The target is a DUF2958 domain-containing protein.

Target sequence: MKLLTKELEAKLPPLYSQDGRGDEAIALVKFFTPDSSWTWYATEYDAKERIFFGLVDGFEMELGYFSLDELQSIKGSLGLSVERDIYFSPTKLSTLMQRNTL

Starting minibinder sequence: SPLDFFSPEELAEIRRLARVFSEKSNRPGYTEEREVLRAARRKARDKAMVTGSEEALEAYRALRAELAQ

The predicted pose of the binder on its target:
């Protein structure tokens, strides 16, 4: 599946455009591994470097950068690619950080 | 230093990205020095995820701890 559509790219603000919001910044897109336990939530995107900023829930949960190119290359434990959650609604980072992965 | 994990070529790219991104941010905690740690953390995380390297995971966790200070 296509991870970053033209519509989503147009909606994602540039890096640090949400700097004044802190944890109130809005994640607009969620990516996940269907056959692992990794999840990425993007609040911002830099098209030149192809790098997102957002919440990474992988080895541990962190606010940081992640690469579109890396996401496109990932294969999980069953050989499945990263998917975009098409049912994800815009959500504050503070809300996402309070959720525990079950 | 957890930056010792990286080759000179990797460090050069980490520092390039840190300079690019530090110039875009107005936040006090987003200095060039801390952006180096953030870019390094991403690269260590990516390498640990892709390769399963224990050394990369240790570097990632050390960088994460340094950023928490």
């Amino acid at each position: 599946m296509k991870l970053l559509t033209k519509e989503l790219e147009a909606k994602l603000p540039p890096l640090y455009s949400q700097d004044g919001r802190g944890d109130e910044a809005i994640a607009l897109v969620k990516f996940f591994t269907p056959d692992s336990s990794w999840t990425w939530y993007a609040t911002e995107y830099d098209a030149k470097e192809r790098i997102f900023f957002g919440l990474v829930d992988g080895f541990e949960m962190e606010l940081g950068y992640f690469s579109l190119d890396e996401l496109q290359s990932i294969k999980g434990s069953l050989g499945l690619s990263v998917e975009r959650d098409i049912y994800f609604s815009p959500t504050k980072l503070s809300t996402l950080m309070q959720r525990n992965t079950l | 230093s957890p930056l010792d994990f990286f080759s000179p070529e990797e460090l050069a790219e980490i520092r390039r990205l840190a300079r690019v991104f530090s110039e875009k941010s107005n936040r006090p905690g987003y200095t060039e020095e801390r952006e180096v740690l953030r870019a390094a953390r991403r690269k260590a995380r990516d390498k640990a995820m892709v390769t399963g390297s224990e050394e990369a995971l240790e570097a990632y966790r050390a960088l994460r701890a340094e950023l928490a200070q």

All structures and binding changes described here are computed predictions, not measurements.

Q: What does Ala39→Phe do in the binder's second helix?

A: The variant ranks higher than the start and becomes the working design. Alanine makes no lasting contact, whereas phenylalanine reaches the target's Ile51 and Tyr65. Covering this hydrophobic patch probably outweighs the few contacts lost elsewhere.

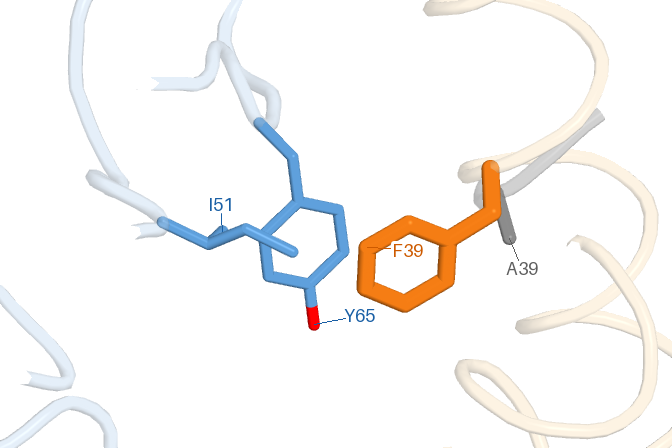
Ala39→Phe beside Ile51 and Tyr65, with the old side chain gray, the new one orange and target residues blue. In every panel, a dashed line is a polar contact in that particular model; the text goes by what most predictions agree on, which may be fewer bonds.

Q: How do Phe39→Ile, Tyr60→Leu and Arg64→Lys fare together?

A: They rank far lower and are dropped. Besides Phe39, they replace two third-helix residues that engage the target from Phe59 to Glu62. The variant cannot be placed reliably on the target, so the cause stays unclear.

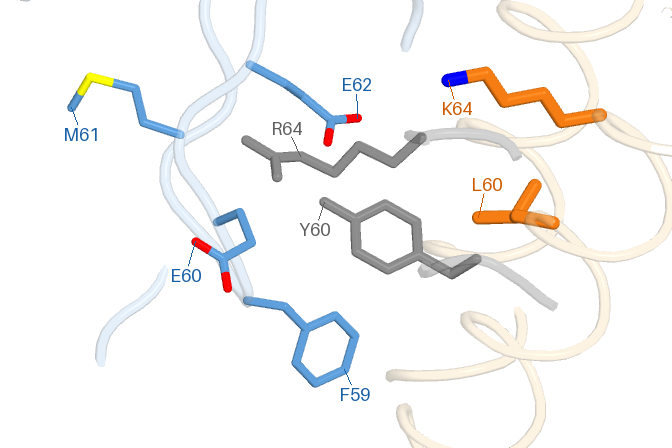
Tyr60→Leu and Arg64→Lys overlaid on the earlier pose, near target Phe59, Glu60 and Glu62.

Q: What about Arg27→Val, Phe39→Leu and Val50→Gln?

A: This variant is expected to be a much weaker binder and is discarded. Valine cannot keep the binder loop's salt bridge to target Asp19, and leucine lacks Phe39's ring; Val50 has no stable contact to lose. With the binding arrangement uncertain, no single mutation can be blamed.

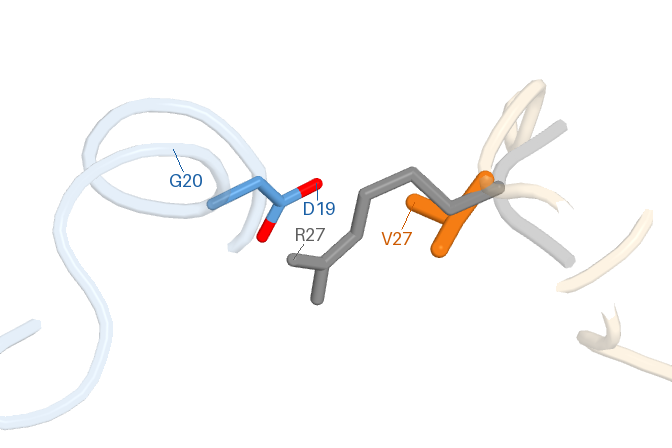
Arg27→Val overlaid on the earlier pose, near target Asp19 and Gly20.

Q: What follows from Glu35→Arg, Asp46→Glu and Ala48→Lys in the binder's second helix?

A: The result is far inferior by the score, so the working design stands. The original residues meet target Tyr65, Glu70 and Phe59, respectively. Longer charged side chains may fit poorly there, but no dependable structure is available to check.

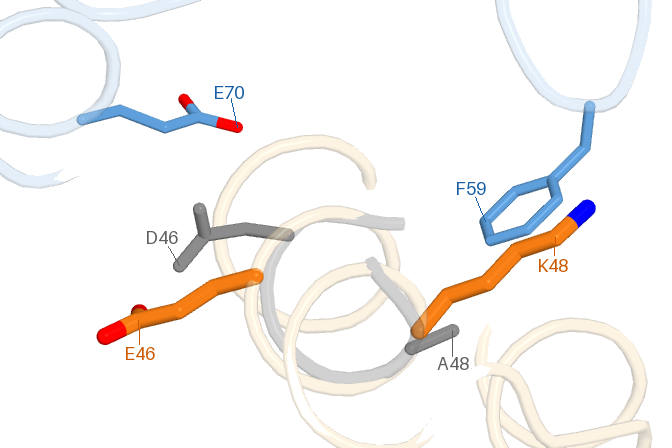
Binder Asp46→Glu and Ala48→Lys overlaid on the earlier pose, near target Glu70 and Phe59.

Q: How does Arg42→Met, in the same helix, perform alone?

A: It is expected to enhance affinity and is carried forward. Methionine gives up arginine's salt bridge to target Glu70, but stays against Tyr65 and Phe66 and adds Ile51. A flexible, nonpolar chain apparently suits this largely hydrophobic surface better.

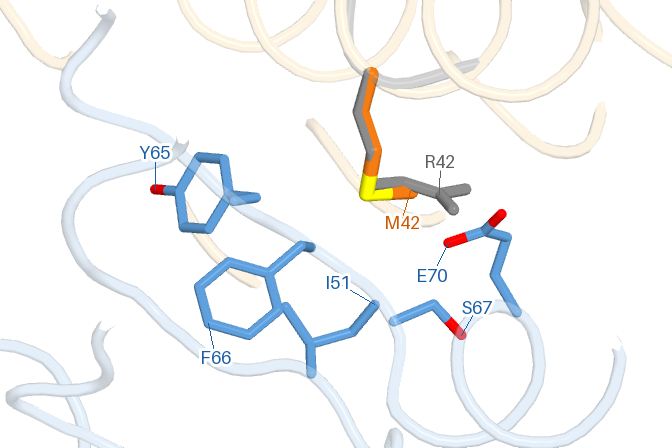
Arg42→Met among target Ile51, Tyr65, Phe66 and Glu70.

Q: What happens with Glu35→Leu, Arg38→Lys and Phe39→Ile?

A: The ranking hardly moves, and the mutations are not kept. Binder Leu35 and Lys38 still rest against target Tyr65, although Glu35's hydrogen bond disappears and Ile39 only grazes the ring. That bond seems dispensable here, and isoleucine at 39 is not necessarily damaging.

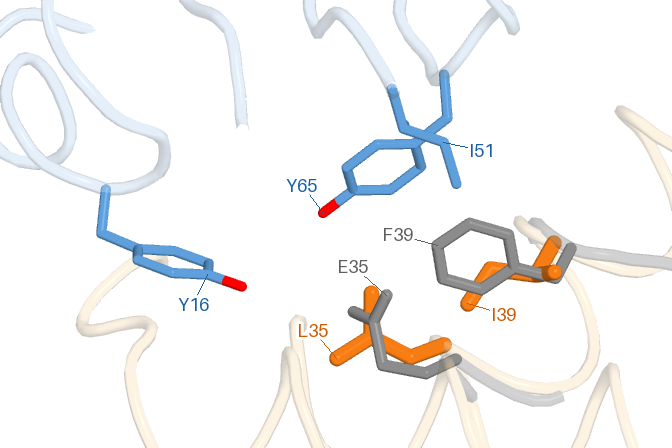
Glu35→Leu and Phe39→Ile with target Tyr16, Ile51 and Tyr65.

Q: Where do Arg27→Lys, Arg41→Lys and Asp46→His leave the binder?

A: It is expected to be a stronger binder and becomes the working design. The lysines preserve the salt bridges to target Asp19 and Glu62. Histidine removes a negative charge beside target Glu70, contacts Ile74 and hydrogen-bonds to Ser73, while binder Met42 gains contact with Ser67 and Glu70. Relief of charge repulsion is a plausible reason, though no variant isolates it.

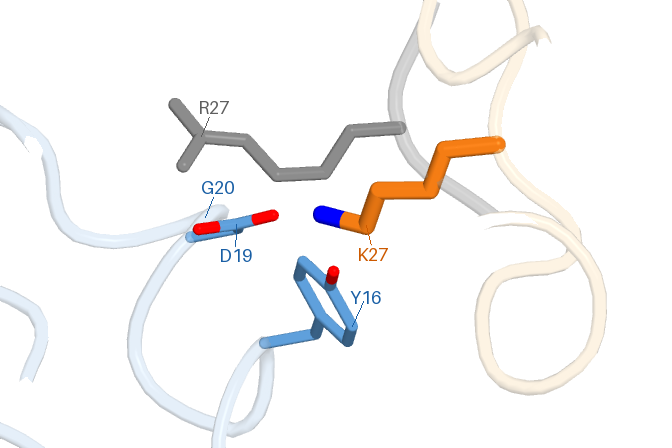
Arg27→Lys near target Tyr16, Asp19 and Gly20.

Q: What is the effect of Phe21→Gln, Tyr60→Gly and Arg64→Lys?

A: The variant ranks lower and is set aside. In the first helix, Phe21 nestles among target Leu15, Tyr16, Asp46, Glu49 and Ile51; glutamine trades this packing for hydrogen bonds. Gly60 abandons target Phe59 and Glu62, and Lys64 pairs with Glu60 but no longer Glu62. Lost aromatic packing probably contributes.

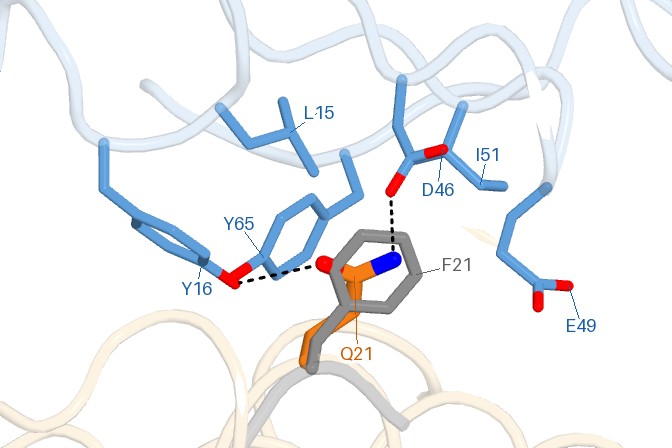
Phe21→Gln among target Leu15, Tyr16, Asp46, Glu49 and Ile51.

Q: How does a variant with Arg38→Leu, Arg45→Asp and Tyr60→His compare?

A: It is inferior by the score and is not adopted. Second-helix Arg45 lies against target Trp38, Val56 and Phe59, forms a salt bridge with Glu62 and hydrogen-bonds to Tyr65's backbone. Aspartate retains only Trp38 and probably repels Glu62. Binder His60 also loses Glu62, while Leu38 still meets Tyr65.

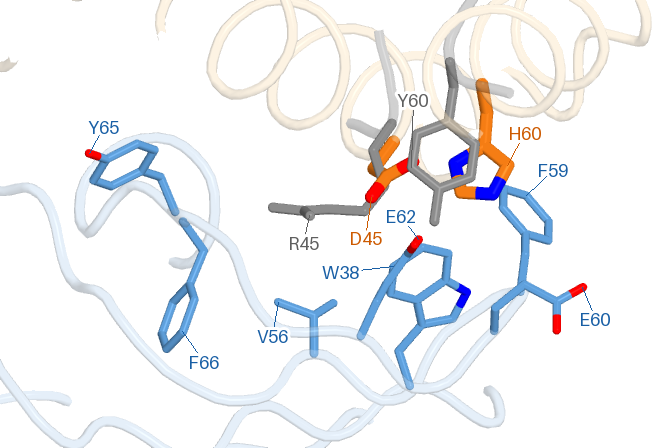
Arg45→Asp and Tyr60→His with target Trp38, Phe59 and Glu62.

Q: What does Leu57→Arg do in the third helix?

A: Predicted affinity is essentially unchanged, and leucine stays. Either side chain leans on target Phe59, suggesting that arginine's hydrocarbon stem can stand in for leucine.

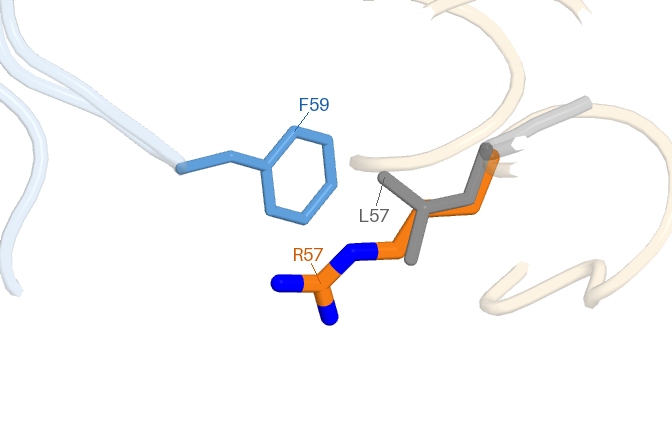
Leu57→Arg beside target Phe59.

Q: What comes of Lys24→Asn, Arg45→Ala and Arg64→Lys?

A: The combination is expected to reduce affinity and is dropped. First-helix Asn24 contacts target Tyr16 but forfeits the salt bridge to target Asp46. Of Arg45's partners, alanine keeps only Phe59. Lys64 maintains its predecessor's salt bridges, so the other two mutations are the likelier causes.

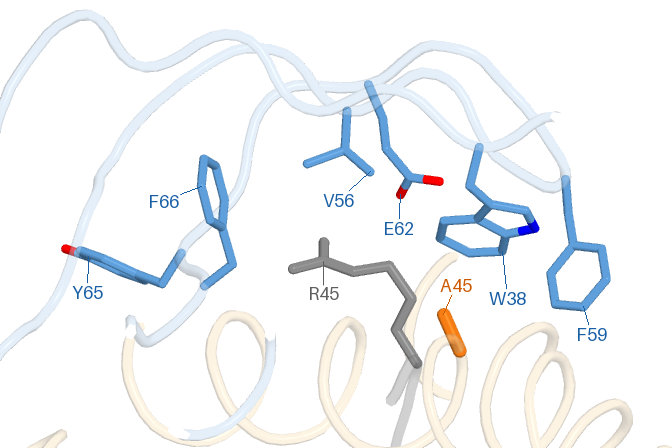
Arg45→Ala with target Trp38, Val56, Phe59 and Glu62.

Q: And Lys41→Arg, Arg45→Ser and Leu57→Val?

A: This variant ranks lower, leaving the working design in place. Arg41 keeps the links to target Glu62 and Leu63, but Ser45 merely brushes Trp38 and Phe59, and Val57 loses steady contact with Phe59. The shorter side chains seem unable to span the gap.

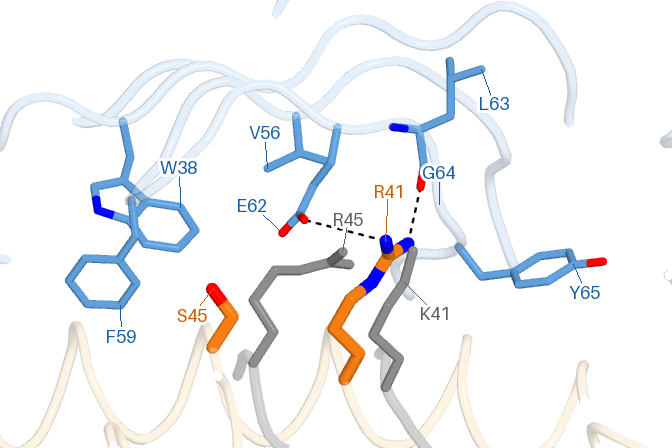
Arg45→Ser and Lys41→Arg near target Trp38, Phe59, Glu62 and Leu63.

Q: How does Met42→His fare by itself?

A: A weaker binder is expected, so methionine remains. Histidine keeps target Tyr65 and Phe66 and hydrogen-bonds to Glu70, but loses Ile51 and Ser67. As with arginine here, a polar link to Glu70 appears to be worth less than methionine's packing.

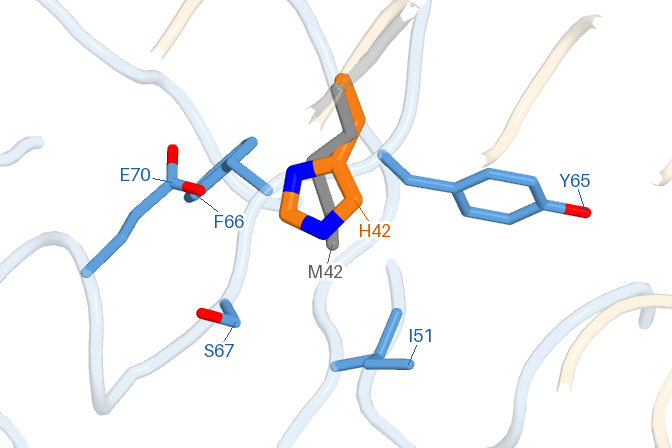
Met42→His among target Ile51, Tyr65, Phe66, Ser67 and Glu70.

Q: What do Glu35→Leu, Met42→Val and Arg45→Leu do together?

A: They are expected to reduce affinity sharply and are discarded. Val42 reaches only target Tyr65, and Leu45 only Phe59. Leu35 loses its position's hydrogen bond, but was tolerated in an earlier combination. Hydrophobicity alone seems insufficient at 42 and 45, where reach and shape probably matter too.

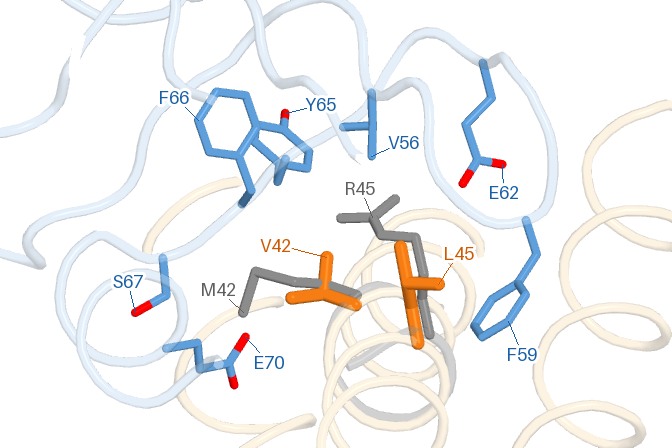
Arg45→Leu and Met42→Val with target Phe59, Glu62, Tyr65 and Phe66.

Q: What results from Glu10→Asp, Lys27→His and Met42→Phe?

A: The variant is inferior by the score and is not retained. Binder position 10 has no steady contact either way, and His27 loses the salt bridge to target Asp19. Phe42 misses target Ile51, while binder His46 parts from Ser73 and Ile74. The rigid ring may disturb the local fit, though its effect cannot be separated from the lost charge.

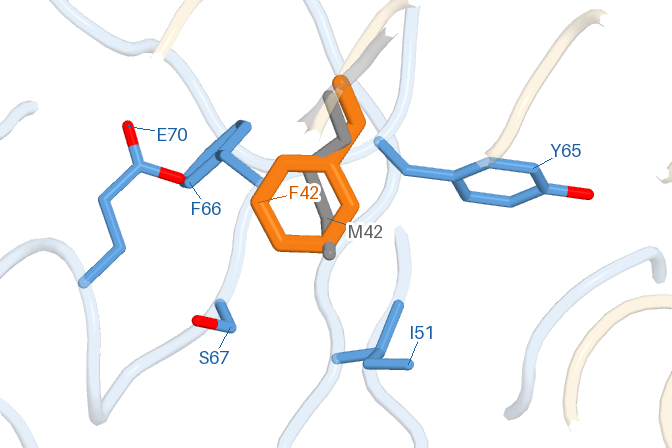
Met42→Phe among target Ile51, Tyr65, Phe66, Ser67 and Glu70.

Q: What does Ser25→Leu do in the loop after the first helix?

A: It ranks about level with the working design, and serine stays. Both residues touch target Tyr16, and the larger side chain finds no new partner.

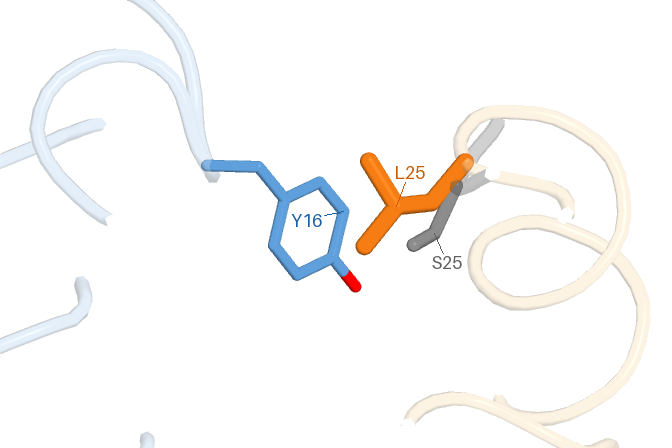
Ser25→Leu beside target Tyr16.

The best design overall carries Arg27→Lys, Ala39→Phe, Arg41→Lys, Arg42→Met and Asp46→His. It ranks far higher than the start, and its interface is predicted with confidence.

Final sequence: SPLDFFSPEELAEIRRLARVFSEKSNKPGYTEEREVLRFAKMKARHKAMVTGSEEALEAYRALRAELAQ

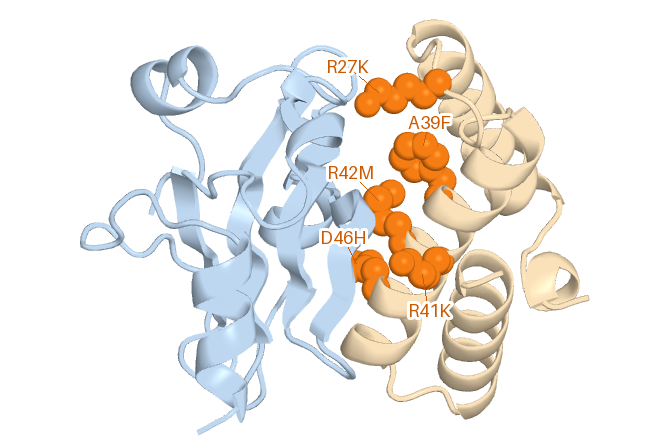
The final complex, with the target pale blue, the binder pale orange and side chains that differ from the start as orange spheres.

Against this target, the predictions favor hydrophobic packing bordered by positive charges. Single mutations give the clearest support: phenylalanine over alanine at binder position 39, and flexible methionine over arginine or histidine at 42, both covering target Ile51 and Tyr65.

Combined mutations suggest keeping binder Arg45, which joins broad packing to a salt bridge with target Glu62; every variant replacing it ranks lower. They also favor the binder's aromatic Phe21 and Tyr60, a non-acidic residue such as histidine at 46, and positive side chains at 24 and 27, facing target Asp46 and Asp19. Binder Lys41 and Arg64 supply further salt bridges, and Met49, though never varied, covers target Trp38, Trp40, Phe59 and Ile74.

Binder positions 25, 35, 38 and 57 tolerate some change. The predictions argue against shortening 42 or 45, stripping away aromatic packing, or placing negative charges beside target Glu62 and Glu70.